Interviewer: What is the target?

Designer: It is a polymerase nucleotidyl transferase domain-containing protein from Synechococcales, possibly a single domain of it. The site spans strands, helices and loops, and mixes acidic side chains with hydrophobic ones.

Interviewer: The binder is a nanobody, and numbering runs sequentially along each chain, with no antibody scheme.

The target sequence is: MASVQEIRQRLRGQRIETLRSSIEPLLAGKAGAEVWLFGSLARGDWDARSDVDLLAVAPDQSAADQLAEALLGACLADDVIGISQGSWLERQRGDDPWWRGICRDAIRLQPLQRP

The starting nanobody is: QVQLVESGGGLVQAGGSLRLSCAASRYVSRYRVRAWFRRAPGKEREFVAAISWAGGTTYYADSVKGRFTISRDHAKNTVSLQMNSLRPEDTAVYYCAIGTPNGNPGDEEEYDYWGQGTRVTVSA

The two are predicted to dock like this:
């Protein structure tokens, strides 16, 4: 019989794969768009009641906001931060403790197979 | 597209008070920071105050500490700035802004949405 921890890790993996599949259509035709998972689901200290938090990255802030609204409208996350690609790169190189934590744990959800 | 609608500016005598308000027109992530900046004639825009939306942590420029109070109202999706003991040097256009937290709430480059501004004039 699988332990509670083993069951939770399996459910986490299934949830992440479901997110990847569900996000794919929303990224179609949106050059430069990325979706990243952060928070407890990304860290692995997640359970089924935990929030799903996403970063919606796009070439400019307006496009990032539109992607964030689409993700929320599709009920794929509890909160979404839209952020431009330039700002995302700056946060990855910055010293802010909160952004350092996000960048450490973040999981890219779209396939890397895109050209 | 988030629109920021500011109100409460006007003319006031030194020593007086004004309350500025800024409402966001739609959803904004709970992880963002909301802030007030100001630009006096002939000067660079400068930080005034900020508040984290979820946690309520407040930040103030040294020049306004003890006189200005930033507050939030989740139900109205509004950030406010209570400005007391106003001085002629507080005369400026005040801008509402919303940005992504980065540890320095005074860095205007970290703010993604800006209001059009509301003028505050403090007469001697």

How are the mutants compared?

Designer: Each is set against the parent sequence, meaning the best design so far. All structures and changes in binding are computed predictions, and none is a measurement.

Interviewer: What does Y31->K in the nanobody's CDR1 do?

Designer: Predicted affinity falls sharply. In the parent, Y31 lies against the target's F38, D53, D79, I81 and W98, and hydrogen-bonds to D53. The mutant has no reliable pose. Lysine might seem suited to the aspartates, but it probably cannot replace a ring among those hydrophobic side chains.

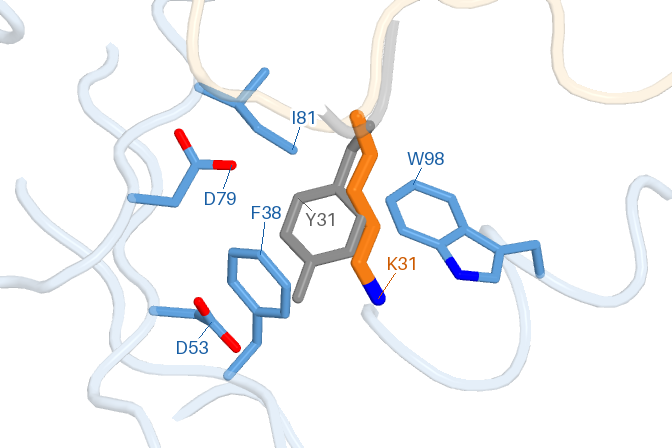
Y31->K is overlaid on the parent's pose near target F38, D53, D79, I81 and W98, with the old side chain gray, the new one orange and target residues blue. These views use one predicted model apiece and draw its polar contacts as dashes; the text goes by what most predictions agree on, which may be fewer bonds.

Interviewer: And Y27->M, in the same loop?

Designer: It ranks far worse. The tyrosine rests against target L72 and hydrogen-bonds to target D79. The mutant cannot be placed with confidence, so it is unclear whether the cause is those contacts or something methionine does to the loop.

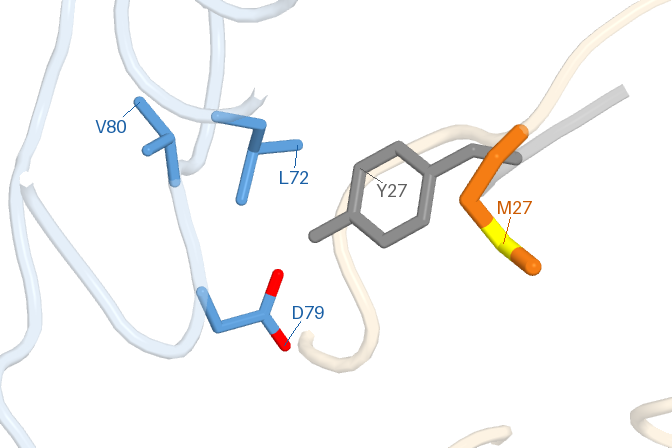
Y27->M is shown beside target L72, D79 and V80.

Interviewer: How does R32->T in CDR1 fare?

Designer: Predicted binding is greatly reduced. R32 donates a hydrogen bond to the backbone of G82, in a target strand. Threonine is plausibly too short to do the same, though the mutant's pose is uncertain.

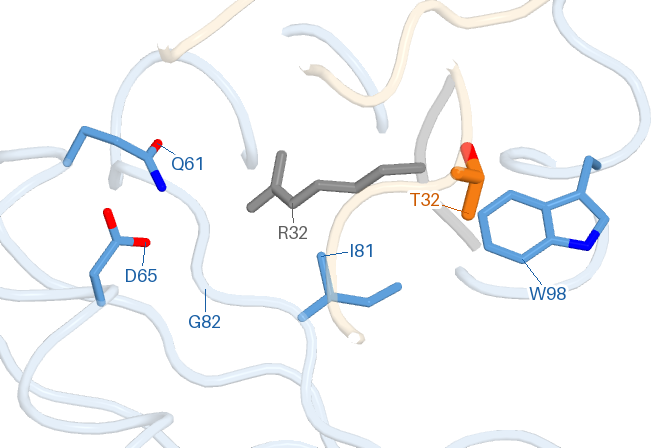
R32->T is overlaid on the parent's pose with target Q61, D65, I81, G82 and W98.

Interviewer: What about Y27->N together with R30->H?

Designer: This CDR1 pair is predicted to impair binding severely, and no dependable pose emerges. The parent's R30 forms salt bridges with target D51, D53 and D79, and also has packing and a backbone hydrogen bond with D79. A shorter, mostly neutral histidine should suit that acidic cluster poorly, but its effect cannot be separated from replacing Y27.

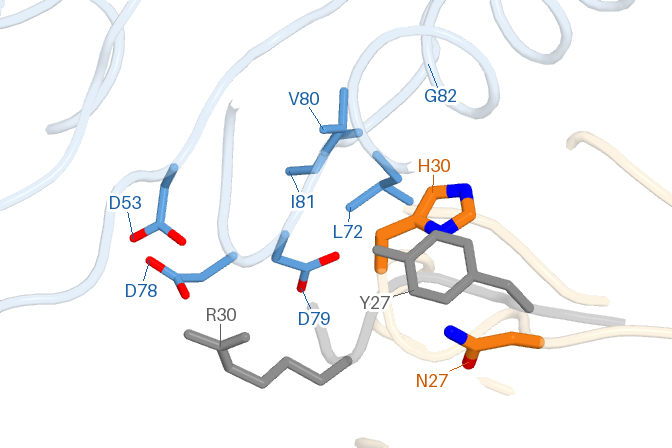
Y27->N and R30->H are overlaid on the parent's pose near target residues including D53, L72 and D79.

Interviewer: In CDR3, what happens with G103->S?

Designer: Predicted affinity rises, and this mutant becomes the parent sequence. Serine keeps glycine's backbone hydrogen bond to target D96 and adds one from its side chain, which may explain the gain. Nearby contacts shift too: the nanobody's P101 now meets target W99, while its T100 loses packing with W99 and a backbone hydrogen bond to target R91.

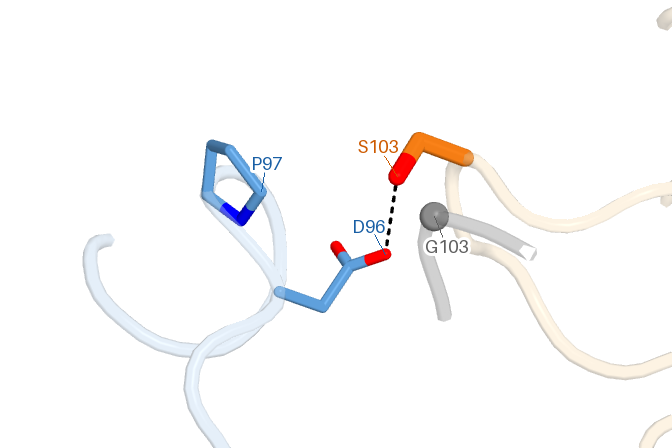
G103->S is shown beside target D96 and P97.

Interviewer: What does P101->N do in that loop?

Designer: The mutant ranks far worse. P101 sits against target W98 and W99, with a backbone hydrogen bond to W99. Asparagine's contacts cannot be modelled reliably, but it is polar and more flexible, so it likely gives up both a nonpolar surface for the tryptophans and proline's restraint on the loop.

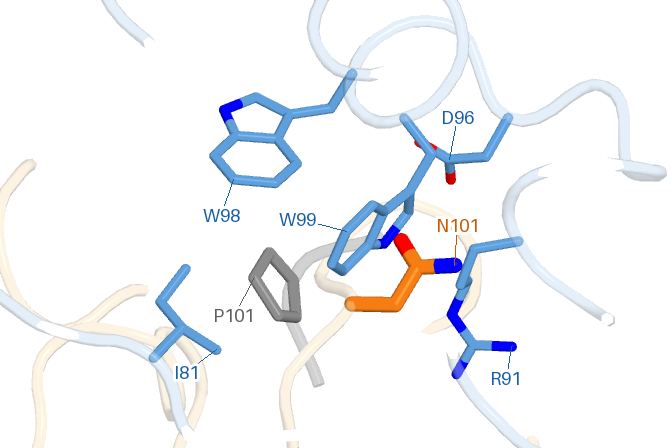
P101->N is overlaid on the parent's pose with target I81, R91, D96, W98 and W99.

Interviewer: And E110->Q with D112->H, further along CDR3?

Designer: Predicted affinity decreases steeply. The salt bridge from E110 to target R91 becomes a hydrogen bond, while H112 lies against target Q61, which aspartate only grazes. The nanobody also gains a salt bridge from R32 to target D65 and packing from T100 to target W99. Losing the charge pair with R91 may outweigh all this, but neither mutation is isolated.

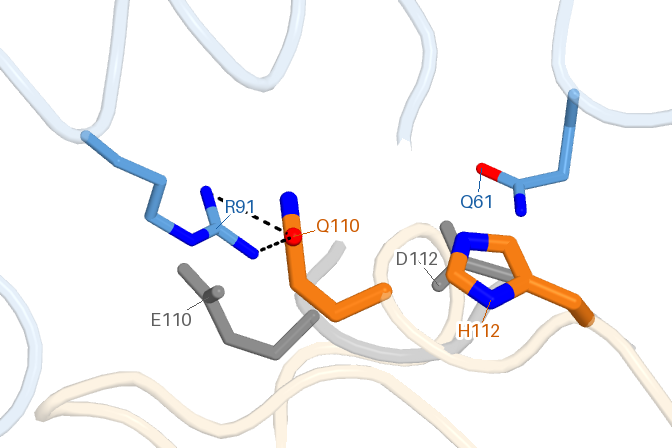
E110->Q and D112->H are shown with target Q61 and R91.

Interviewer: How about Y27->I in CDR1 with G106->V in CDR3?

Designer: Predicted binding is improved, and both mutations join S103 in the parent sequence. The contacts do not explain it. Tyrosine's packing against target L72 and D79 disappears, along with its hydrogen bond to D79, and neither I27 nor the old or new residue at 106 consistently touches the target. Beta-branched side chains might favor a useful loop shape, but neither mutation can take the credit alone.

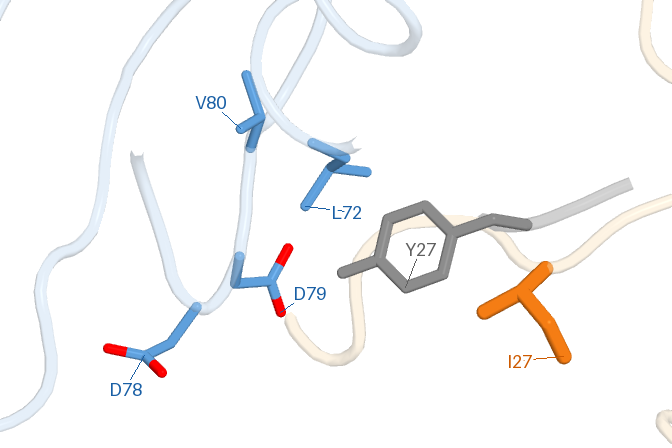
Y27->I is shown near target L72, D78, D79 and V80.

Interviewer: What comes of pairing R32->H with E110->Q?

Designer: There is a large fall in predicted affinity. Arginine's hydrogen bond to the target's G82 backbone is lost, and histidine only brushes target I81. Q110 again hydrogen-bonds to target R91 in place of a salt bridge, though it also removes a like charge near target E90. Elsewhere, the nanobody's T100 gains a hydrogen bond to R91 and its Y113 loses packing against target D65. Either mutation could be responsible.

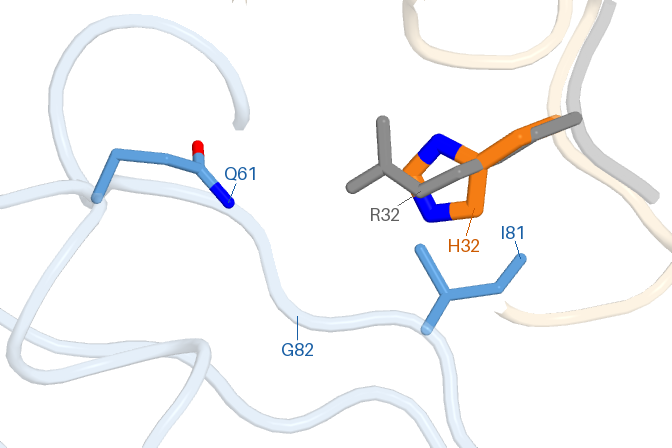
R32->H is shown with target Q61, I81 and G82.

Interviewer: And S29->D in CDR1 with S103->D in CDR3?

Designer: That mutant ranks far worse, with no trustworthy pose. In the parent, S29 hydrogen-bonds to target D79 and touches I81, while S103 hydrogen-bonds to target D96. Each mutation puts a negative charge where a hydroxyl faces an aspartate, so repulsion at either site is a reasonable inference.

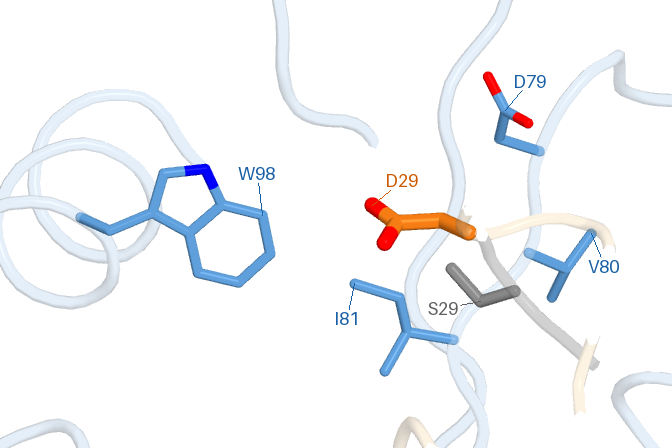
S29->D is shown beside target D79, V80, I81 and W98.

Interviewer: What about R30->K with P101->D?

Designer: Predicted binding is much reduced, and the mutant's placement is unresolved. Lysine keeps the charge but lacks arginine's broad guanidinium group, which bridges target D51, D53 and D79. Aspartate puts a charge where proline meets target W98 and W99. Both could be costly, so the pair does not show whether lysine alone is tolerated.

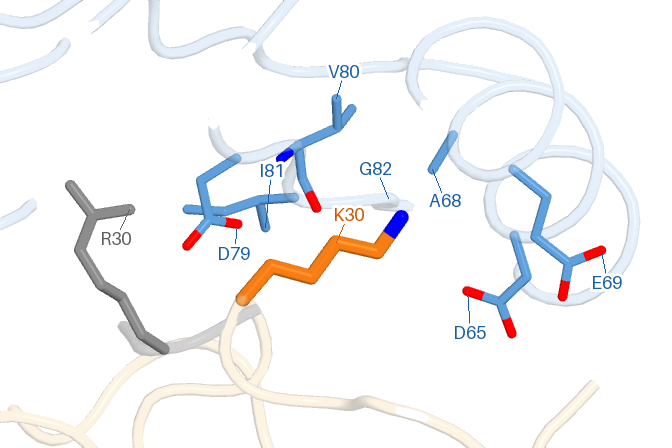
R30->K is overlaid on the parent's pose near target residues including D65, E69, D79 and I81.

Interviewer: How does Y113->G, at the end of CDR3, fare?

Designer: Predicted affinity falls a long way. Y113 lies against Q61 and D65, on a helical part of the target, and hydrogen-bonds to both. The mutant's pose is uncertain, but glycine has no side chain to supply these contacts and may also loosen the loop.

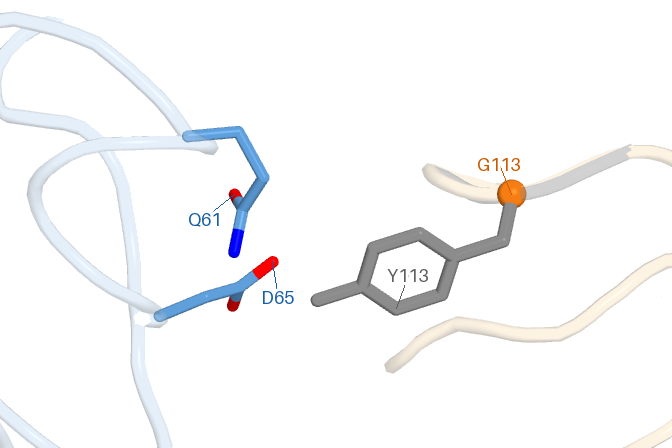
Y113->G is overlaid on the parent's pose with target Q61 and D65.

Interviewer: And P101->L?

Designer: It is predicted to impair binding heavily. Proline's contacts with target W98 and W99 give way to a complex that cannot be modelled with confidence. Since leucine is nonpolar too, hydrophobicity alone seems insufficient. Proline's compact ring or backbone constraint probably matters, which also fits the asparagine and aspartate mutants.

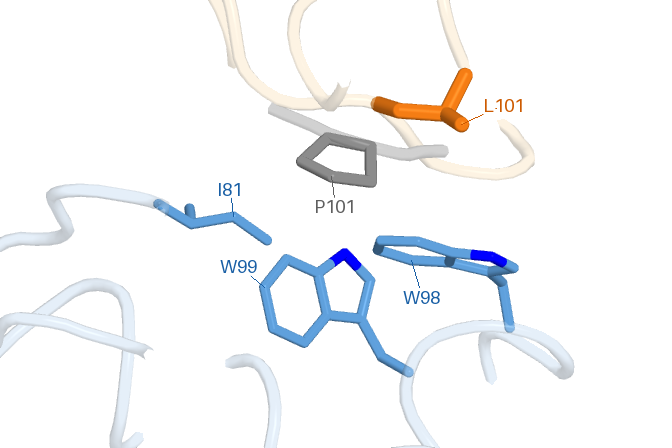
P101->L is shown with target I81, W98 and W99.

Interviewer: What does the neighboring T100->L do?

Designer: Predicted affinity increases, and L100 is carried into the parent sequence. Threonine only skims target R91 and W99, whereas leucine settles against I83 and W99. Covering that hydrophobic patch apparently outweighs the losses elsewhere: the nanobody's R26 stops packing against target E69, and its Y113 loses both packing and a hydrogen bond with target Q61.

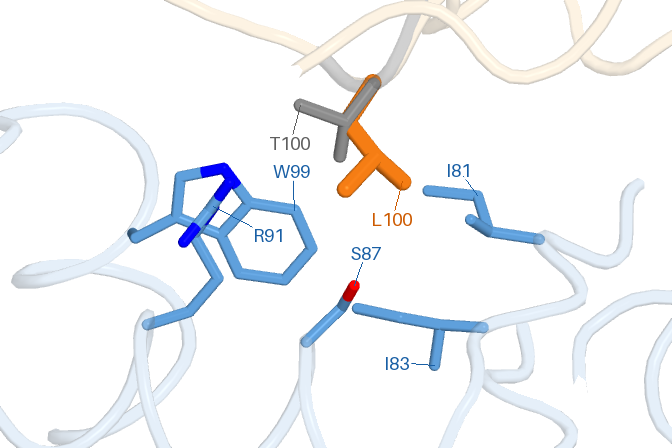
T100->L is shown among target I81, I83, S87, R91 and W99.

Interviewer: What happens with Y113->H?

Designer: It ranks worse. Tyrosine packs against target D65 and hydrogen-bonds to it, while histidine makes only marginal contact. The nanobody's L100 also loses its packing with target W99. Taken with the glycine mutant, this suggests that tyrosine's reach and hydroxyl both help.

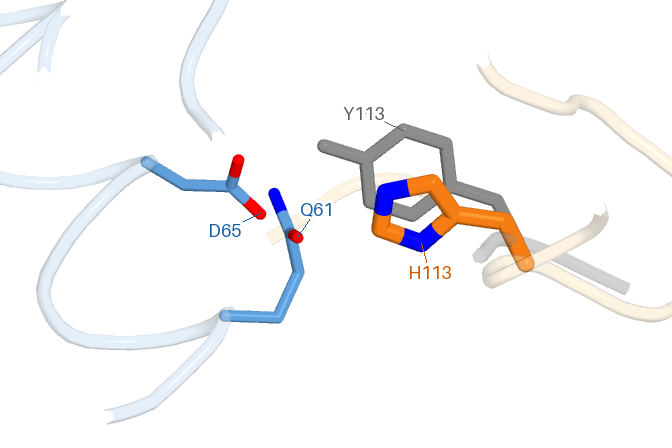
Y113->H is shown beside target Q61 and D65.

Interviewer: And Y31->V in CDR1?

Designer: Predicted binding is strongly reduced. Valine keeps the contact with target I81, but loses tyrosine's packing against F38, D53, D79 and W98 and its hydrogen bond to D53. As with lysine, the likely problem is that this pocket suits a large ring with a polar tip.

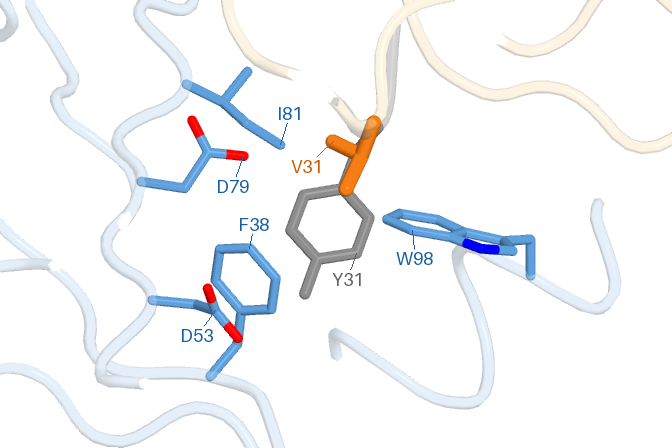
Y31->V is shown with target F38, D53, D79, I81 and W98.

Interviewer: Which design ranks best overall?

Designer: The one carrying Y27->I, T100->L, G103->S and G106->V. It ranks far better than the start, and its interface is predicted with confidence.

Its sequence is: QVQLVESGGGLVQAGGSLRLSCAASRIVSRYRVRAWFRRAPGKEREFVAAISWAGGTTYYADSVKGRFTISRDHAKNTVSLQMNSLRPEDTAVYYCAIGLPNSNPVDEEEYDYWGQGTRVTVSA

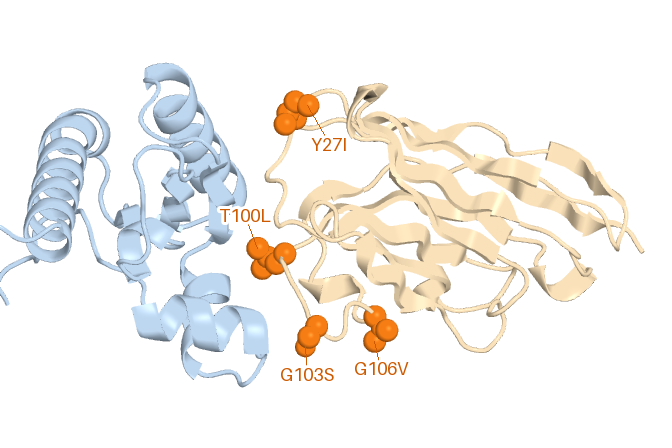
The whole final complex is shown with the target pale blue, the nanobody pale orange and the side chains that differ from the start as orange spheres.

Interviewer: So what does this target want from a binder?

Designer: In the nanobody's CDR1, the predictions favor tyrosine at 31 for the pocket of hydrophobic and acidic residues, and arginine at 32 to reach the target's G82 backbone. They also favor arginine at 30 for the aspartate cluster and serine at 29 beside target D79, though that evidence comes from paired mutations. Position 27 needs no lasting contact, yet is sensitive: isoleucine is favored alongside V106, and methionine alone is not.

In CDR3, they favor leucine at 100 against target I83 and W99, proline at 101 against the tryptophans, a small hydrogen-bond donor such as serine at 103 for target D96, and tyrosine at 113 for target D65. Glutamate at 110, opposite target R91, looks worth keeping, again judging from paired mutations.

The predictions argue against shrinking the tyrosines at 31 and 113, replacing the proline at 101 even with another nonpolar residue, shortening the arginines at 30 and 32, and placing acidic side chains opposite the target's aspartates.